The target is an HTH iclR-type domain-containing protein from Bacillales, and the binder is a 75-residue minibinder.

Target sequence: MNNNSISKAFAVLRAFIDEQPQWGVNELARYLQIPPSTLHRILTVLRDENILSVDEQTKRYKIGTELIRLSTKNIKNNREG
Starting binder sequence: RERERESSESERERERIVLRRLLRAVSGLGSKVRAKVRAEFLEVWDALKRRYGDDATGLLVRIARIIERLAAADQ

Co-folded model of the target and the binder:
């Protein structure tokens, strides 16, 4: 069912929580079976609110570490991250 | 020995506030949408708490805010 943006936002969030912590846009679009342009719009909204962040080097999205106290906070200076 | 509530009372207060705001924001979309949003948000909440504990609260607040914005656009 092509539901509104609310349903798609939850599907994106569950993919980061339940499946894997980092995704590229095309990879996630295939997993969720939605168009990459639609997914990119949702990811942009989530990044705007700091729910997700994007690694500048890899272009992969991940849950925003600024809102989560993780021991991985030091990864920002590590390009492997 | 120290009190080891793990901020249970503070977390419950934040949880109640966040959920109340979210449900109020989506109530105009009908009872089916509200029930679905409640169920999905609580599932996300539980999963994030299992993985990140109390550190997930800030993330959950922002997730609720996104849903509220999307609900307002759907009016």
């Amino acid at each position: 069912m092509n539901n509104n943006s609310i349903s798609k936002a939850f599907a994106v969030l569950r993919a980061f929580i339940d499946e894997q912590p980092q995704w590229g846009v095309n990879e996630l679009a295939r997993y969720l079976q939605i168009p990459p342009s639609t997914l990119h719009r949702i990811l942009t909204v989530l990044r705007d609110e700091n729910i997700l962040s994007v690694d500048e080097q890899t272009k992969r999205y991940k849950i925003g570490t600024e809102l989560i106290r993780l021991s991985t906070k030091n990864i920002k200076n590590n390009r492997e991250g | 020995r120290e009190r080891e509530r793990e901020s249970s009372e503070s977390e419950r207060e934040r949880e109640r506030i966040v959920l109340r705001r979210l449900l109020r924001a989506v109530s105009g979309l009908g009872s089916k949408v509200r029930a679905k949003v409640r169920a999905e948000f609580l599932e996300v909440w539980d999963a994030l708490k299992r993985r990140y504990g109390d550190d997930a609260t800030g993330l959950l607040v922002r997730i609720a805010r996104i849903i509220e914005r999307l609900a307002a656009a759907d009016q």

The structures and effects described here are all computed; no experiment has yet tested any of them, and they should be read as model-based predictions.

The first design carries A47Y + R51Q, both on the binder's helix 2. In the parent, A47 only grazes the target's I17 and D18, while R51 lies against I17 and its side chain H-bonds to the backbone there. The design is predicted to bind more weakly than the parent, which is kept. Y47 now rests on I17, but Q51 holds no lasting contact with the target, and the binder's L48 loses its own contact with I17. The likely cost is the arginine's H-bond, which the added aromatic surface does not seem to repay.

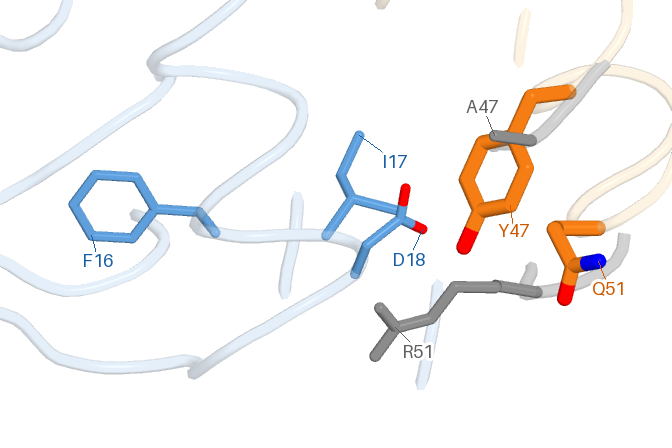
Close-up of A47Y and R51Q, with the old side chains gray, the new ones orange and the target's F16, I17 and D18 blue. Here and below, any dashes link polar atoms that lie close in one sampled model; some don't hold up in repeat predictions, and the text doesn't count them.

F41I + G58M comes next. F41, on helix 2, presses its ring against the target's F10; G58, at the start of helix 3, has no lasting contact. Predicted binding is much weaker, and the parent stays. The model finds no reliable placement for this design, so no new contacts can be read. Isoleucine lacks the flat aromatic face that phenylalanine offers to F10, which may be part of the reason, though G58M could contribute as well.

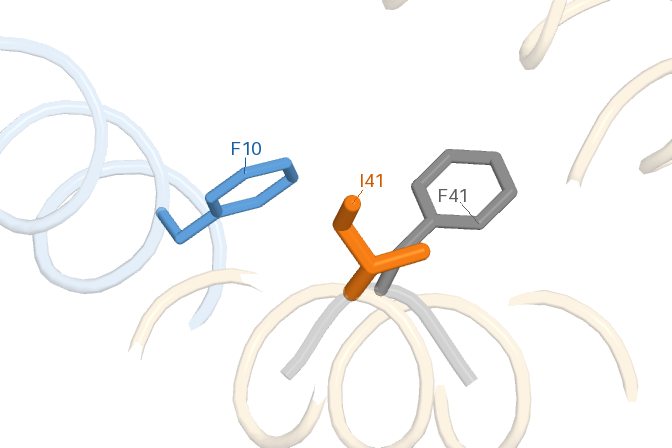
The F41I mutation beside the target's F10.

The third design, V44Y + L70N, changes one residue on each of the two contacting helices. V44 on helix 2 touches the target's F10 and R14, and L70 on helix 3 touches S5. The model predicts much weaker binding, again without a dependable arrangement at the interface, and the parent is retained. Tyrosine is far bulkier than valine, and asparagine replaces a hydrophobic side chain with a polar one. Either change could plausibly hurt, and the pair cannot be separated.

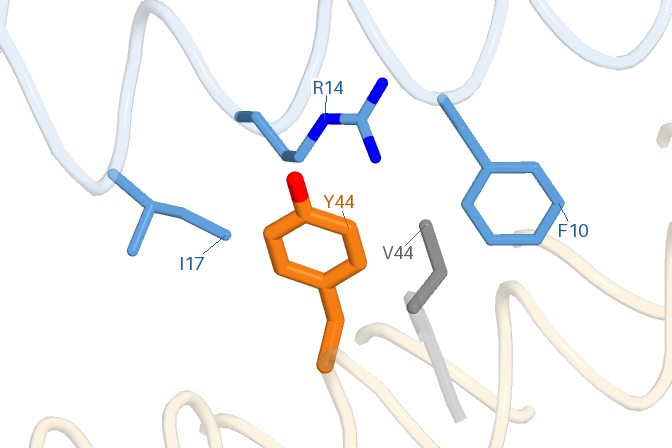
The V44Y mutation beside the target's F10, R14 and I17.

R62N + I67Y alters helix 3. R62 lies along the target's I51, and I67 fills in against I6 and F10. This design, too, is predicted to bind more weakly, so the parent is unchanged. Yet the new contacts look richer: N62 keeps I51 and H-bonds to the backbone of E49, while Y67 keeps I6 and F10, adds A9 and H-bonds to the backbone of F10. The binder's R69 also gains contact with V45. The contacts therefore do not explain the loss.

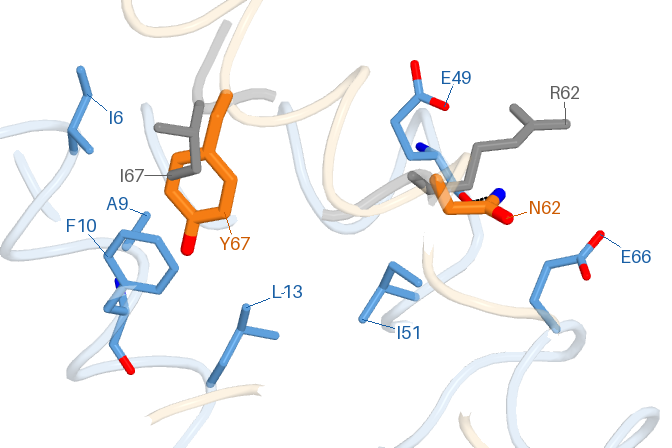
The I67Y and R62N mutations beside the target's I6, A9, F10, L13, E49, I51 and E66.

The same two positions change again in R62E + I67L, starting from the same contacts: R62 on the target's I51, and I67 on I6 and F10. Here the predicted loss of binding is large, and the parent is kept. No trustworthy set of contacts emerges for either new side chain. A plausible contributor is charge, since R62 sits near the target's acidic E49 and glutamate would bring a second negative group there. The share owed to I67L is unknown.

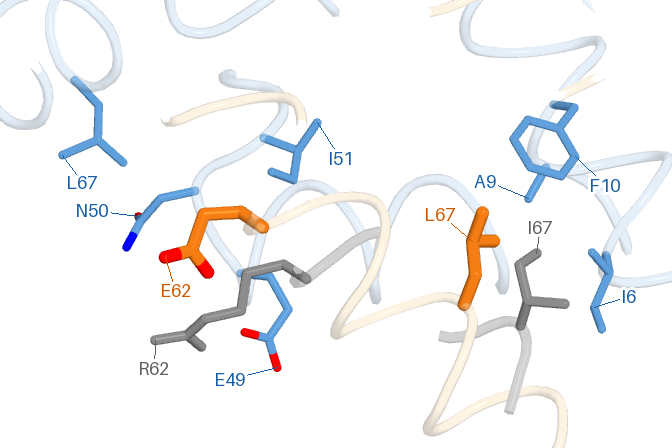
The R62E and I67L mutations beside the target's I6, A9, F10, E49, N50, I51 and L67.

V44L + A71I enlarges two hydrophobic side chains. V44 touches the target's F10 and R14, and A71, late in helix 3, just brushes I6. The design is predicted to bind more weakly and is not carried forward. L44 keeps both old contacts and adds L13, and I71 now sits firmly on I6, but the binder's I66 loses I51. The extra bulk may shift the helices enough to cost contacts elsewhere.

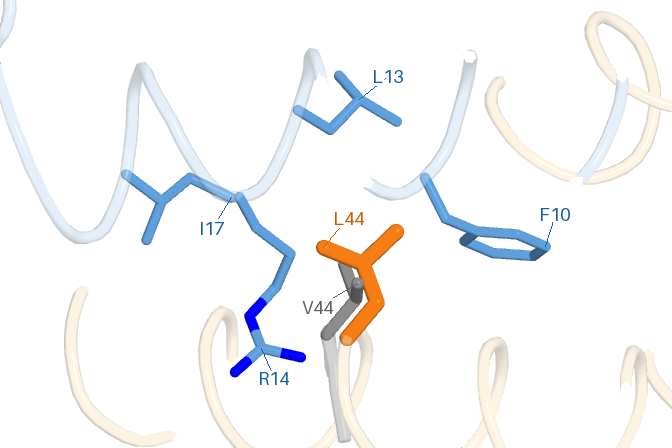
The V44L mutation beside the target's F10, L13, R14 and I17.

In L48E + D55L, a hydrophobic and an acidic residue are each replaced by the opposite type. L48 on helix 2 covers the target's I17; D55, in the loop before helix 3, comes only marginally close to I68 and R69. Binding is predicted to be much weaker, with no reliable placement to inspect, and the parent remains. Setting a charged glutamate against the greasy I17 is a likely part of the problem, but D55L is not isolated.

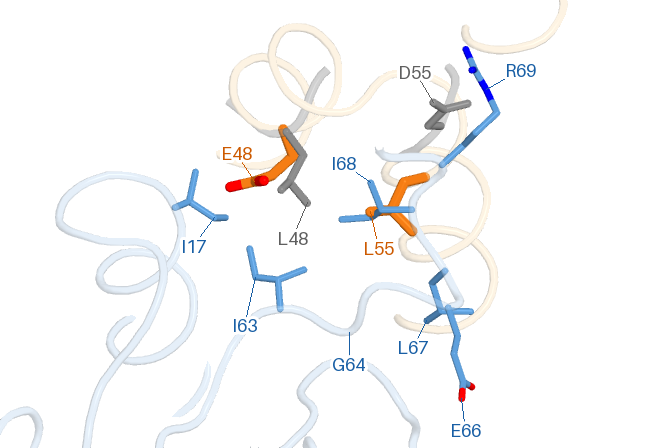
The D55L and L48E mutations, with the variant laid onto the earlier design's pose, beside the target's I17, I63, G64, E66, L67, I68 and R69.

E13A + A56Q touches two places that make no lasting contact with the target: E13 on helix 1 and A56 in the loop before helix 3. The design is predicted to bind more tightly, and it becomes the parent, so both mutations are carried forward. Neither A13 nor Q56 gains a steady contact of its own here. The one recorded gain is the binder's R65 lying against the target's E49, which does not show which mutation matters.

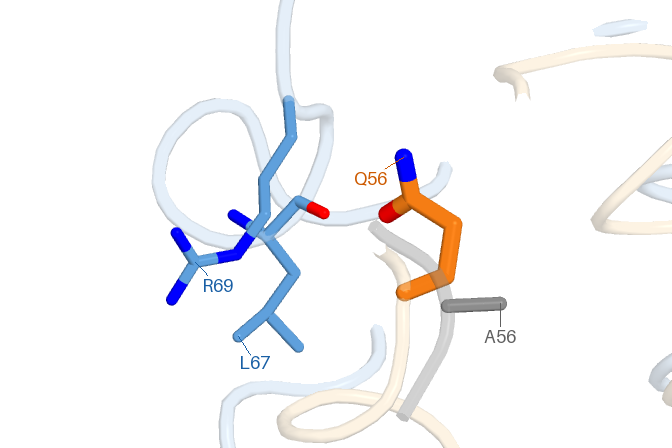
The A56Q mutation beside the target's L67 and R69.

V37L + R62E is built on this new parent. V37 on helix 2 lightly touches the target's I6 and F10. R62 now does more than before: it H-bonds to the backbone of E49, forms a salt bridge with E66 and lies against I51 and L67. The result is much weaker predicted binding, and the parent stands. L37 makes fuller contact with I6, S7 and F10, and the binder's E40 gains an H-bond to S7, but E62 sits close to E49 and E66 with the same negative charge. That repulsion probably outweighs the gains.

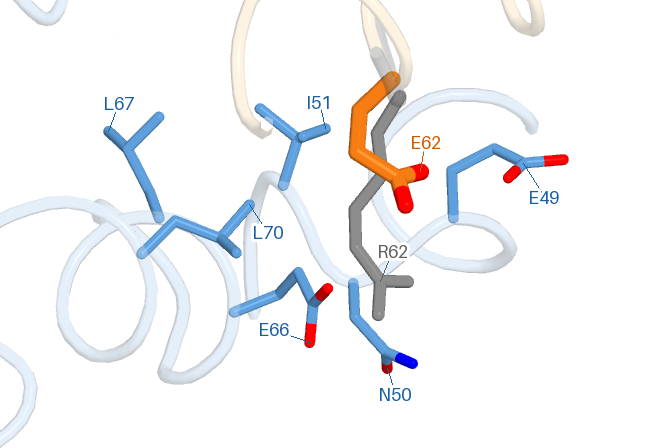
The R62E mutation beside the target's E49, N50, I51, E66, L67 and L70.

E4L + R5K changes the start of helix 1, where neither residue has a lasting contact with the target. Predicted binding is about the same as the parent's, so the mutations are not kept. L4 and K5 also stay clear of the target. Elsewhere, the binder's D55 forms a salt bridge with the target's R69, and Q56 H-bonds to the backbone of that residue. Side chains this far from the interface would be expected to have little direct effect.

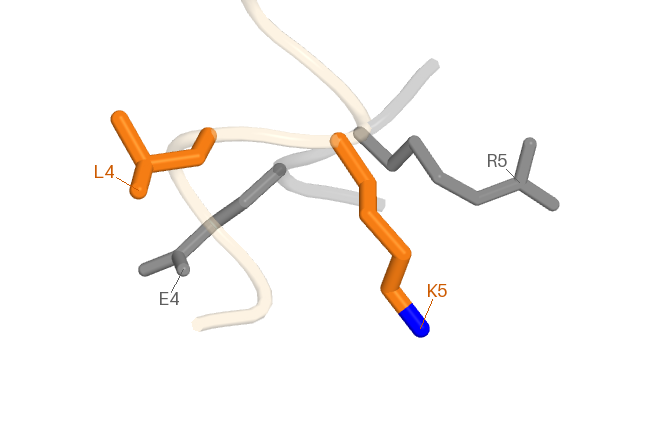
The E4L and R5K mutations, with the old binder laid onto the new pose and no target residue close enough to be drawn.

G53Q + L59F pairs a loop residue without lasting contacts with L59 on helix 3, which touches the target's L67. The design is predicted to bind more weakly, leaving the parent in place. F59 reaches I17 and I51 as well as L67, and the binder's E40 gains contact and an H-bond with S7, while Q53 stays free of the target. More contacts accompany weaker predicted binding here, and nothing in them accounts for it.

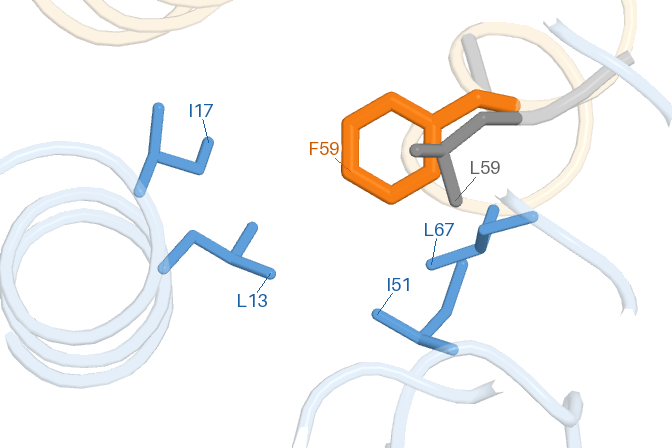
The L59F mutation beside the target's L13, I17, I51 and L67.

R1S + V33R alters the binder's first residue, which has no lasting contact, and V33 near the start of helix 2, which rests on the target's N3. This design is predicted to bind more tightly and becomes the parent, now carrying E13A, A56Q, R1S and V33R. Neither S1 nor R33 shows a steady contact in this model. Valine beside a polar asparagine was perhaps a weak match, so little may be lost by replacing it, but the source of the gain is not visible.

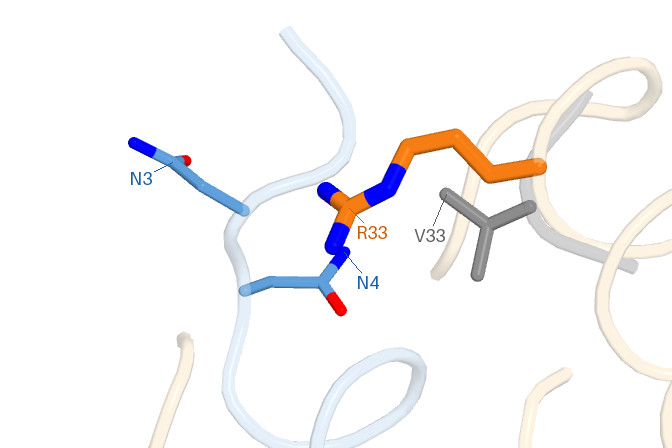
The V33R mutation beside the target's N3 and N4.

E43R + L48M returns to helix 2. E43 hovers near the target's R14, and L48 covers I17. Predicted binding is weaker, and the parent is kept. M48 still covers I17, whereas R43 lies against R14 with the same positive charge. Repulsion between the two arginines is the simplest explanation, although a share from L48M cannot be excluded.

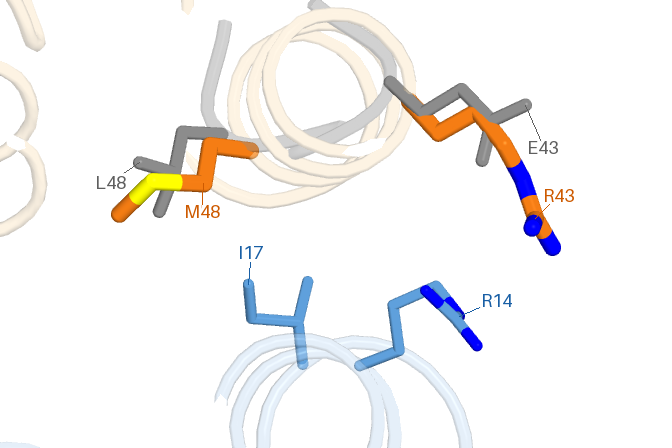
The L48M and E43R mutations beside the target's R14 and I17.

Q56A + R62E undoes one inherited mutation and changes helix 3. Q56 H-bonds to the backbone of the target's S71, and R62 H-bonds to the backbone of E49 while touching I51 and L67. The model predicts much weaker binding and offers no reliable contacts for the new side chains, so the parent remains. Negative charge near E49 is again a likely factor; losing the glutamine's H-bond may add to it.

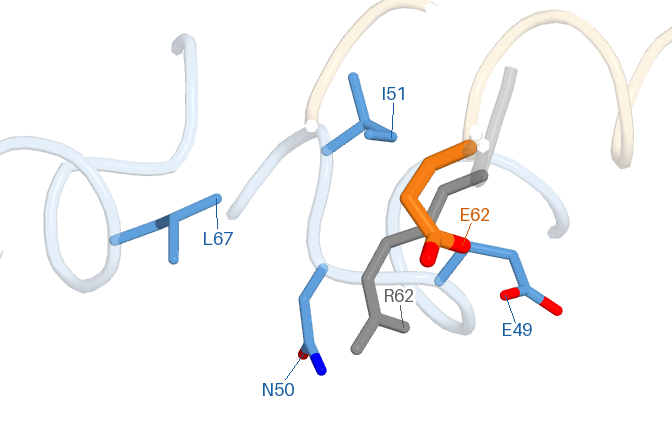
The R62E mutation beside the target's E49, N50, I51 and L67.

R51F + R69Q removes two arginines. R51 touches the target's I17 and H-bonds to its backbone, and R69 on helix 3 forms salt bridges with D48 and E49. Much weaker binding is predicted, and the parent is retained. F51 still covers I17 but has no H-bond, and Q69 only skims V45 and E49. An uncharged glutamine cannot replace those salt bridges, so the lost polar contacts probably matter, in proportions unknown.

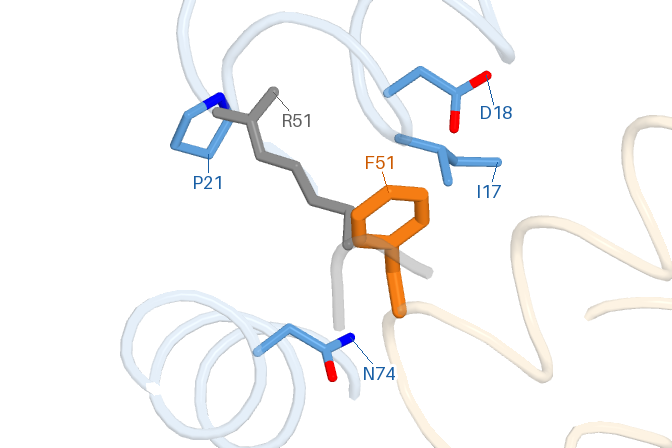
The R51F mutation beside the target's I17, D18, P21 and N74.

R51G + Y52A strips two neighboring side chains from the end of helix 2. R51 again holds I17 by contact and a backbone H-bond; Y52 lies on the target's T72, and its own backbone H-bonds to the backbone of K73. The design is predicted to bind much more weakly, without a dependable placement, and is not adopted. Cutting both residues down removes most of the side-chain surface they offer, a likely cause that leaves their separate effects open.

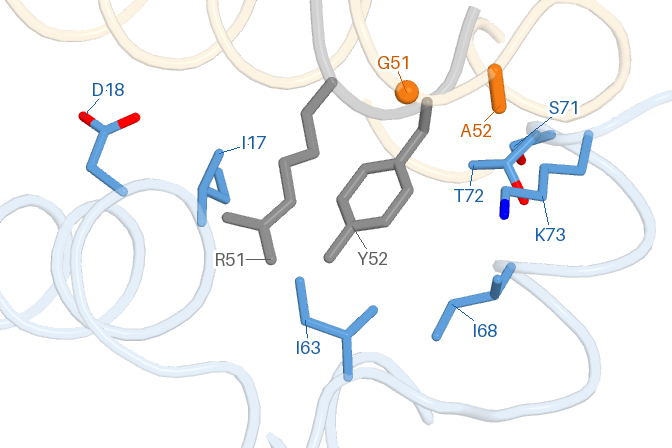
The Y52A and R51G mutations, with the variant laid onto the earlier design's pose, beside the target's I17, D18, I63, I68, S71, T72 and K73.

I66M + D74E changes helix 3 at its middle and its end. I66 touches the target's V45, L46, E49 and I51, while D74 only approaches S5 and I6. The design is predicted to bind more tightly and becomes the parent, adding both mutations to those already carried. M66 keeps V45, L46 and I51, gives up E49 and gains A9. E74 now H-bonds to both the side chain and the backbone of S5, and the binder's L70 picks up V45. The longer side chains probably reach partners that the shorter ones miss, but the gain cannot be divided between them.

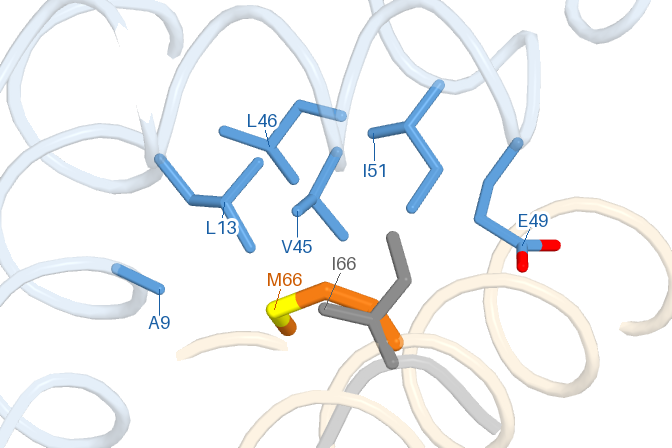
The I66M mutation beside the target's A9, L13, V45, L46, E49 and I51.

A39R + E40L sits on helix 2. A39 has no lasting contact; E40 H-bonds to the target's S7 and lies against S7 and F10. Predicted binding is about equal to the parent's, and the parent is kept. L40 preserves the contacts with S7 and F10 but not the H-bond, and R39 stays off the target. Added hydrophobic surface may roughly compensate for the missing H-bond.

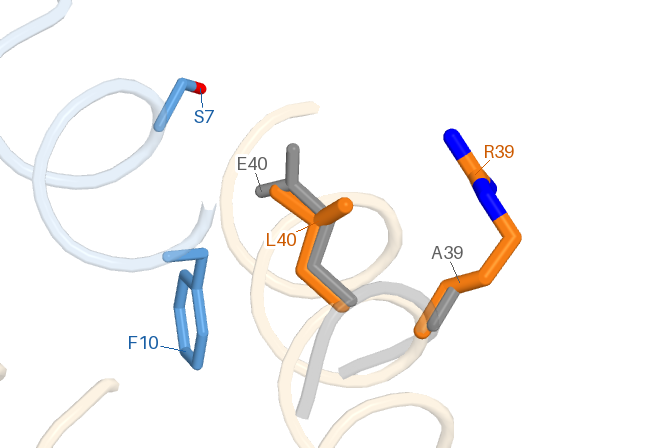
The E40L and A39R mutations beside the target's S7 and F10.

E40L + E43D repeats the change at position 40 and shortens E43, which lies loosely near the target's R14. Once more the design is predicted to bind about as tightly as the parent, which stays. L40 covers S7 and F10 without the H-bond, and D43 remains loosely near R14. The binder's I63 gains F10 while V37 loses it. Keeping the negative charge at position 43 may help explain why little changes.

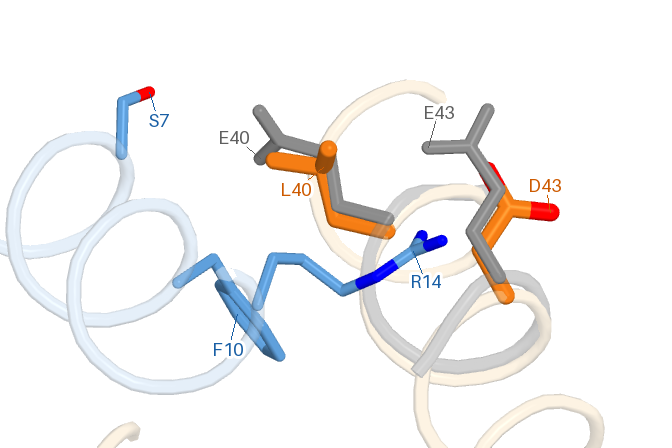
The E40L and E43D mutations beside the target's S7, F10 and R14.

The best design is therefore the last parent, with R1S, E13A, V33R, A56Q, I66M and D74E. It is predicted to bind much more tightly than the starting design.

Final binder sequence: SERERESSESERARERIVLRRLLRAVSGLGSKRRAKVRAEFLEVWDALKRRYGDDQTGLLVRIARMIERLAAAEQ

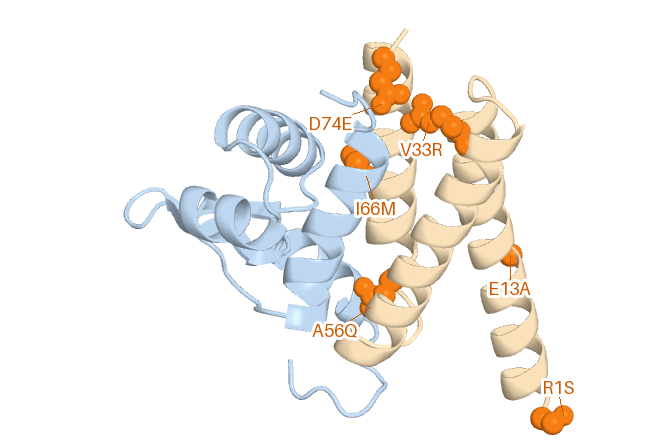
The whole final complex, with the target pale blue, the binder pale orange and the side chains that differ from the start shown as orange spheres.

The predictions favor a binder that lays two helices against this target, with a hydrophobic core and charged residues around it. On helix 2, V37, F41 and V44 gather around the target's F10, and L48 covers I17. Position 44 seems to want a compact hydrophobic residue, since designs with leucine or tyrosine there are both predicted to be weaker, though each carried a second mutation. Position 48 should stay hydrophobic, and leucine is the safest choice seen. On helix 3, L59, I63, M66, I67 and L70 cover a surface that includes the target's I6, L13, V45, L46 and I51. Larger side chains are no sure gain: L59F and I67Y add contacts, yet their designs are predicted to bind more weakly.

Charge needs matching to the target's acidic D48 and E49. Positive residues suit positions 62, 65 and 69, and glutamate at 62 is best avoided, as all three designs containing it are predicted to be much weaker. R51 is also worth keeping beside I17, because glutamine, phenylalanine and glycine there all accompany predicted losses. Near the target's R14, position 43 appears to favor an acidic residue over arginine. Position 40 tolerates glutamate or leucine, and glutamate at 74 can H-bond to S5. The benefits of R1S, E13A, V33R and A56Q remain harder to assign, since each arrived with a partner and the contacts do not single out a cause.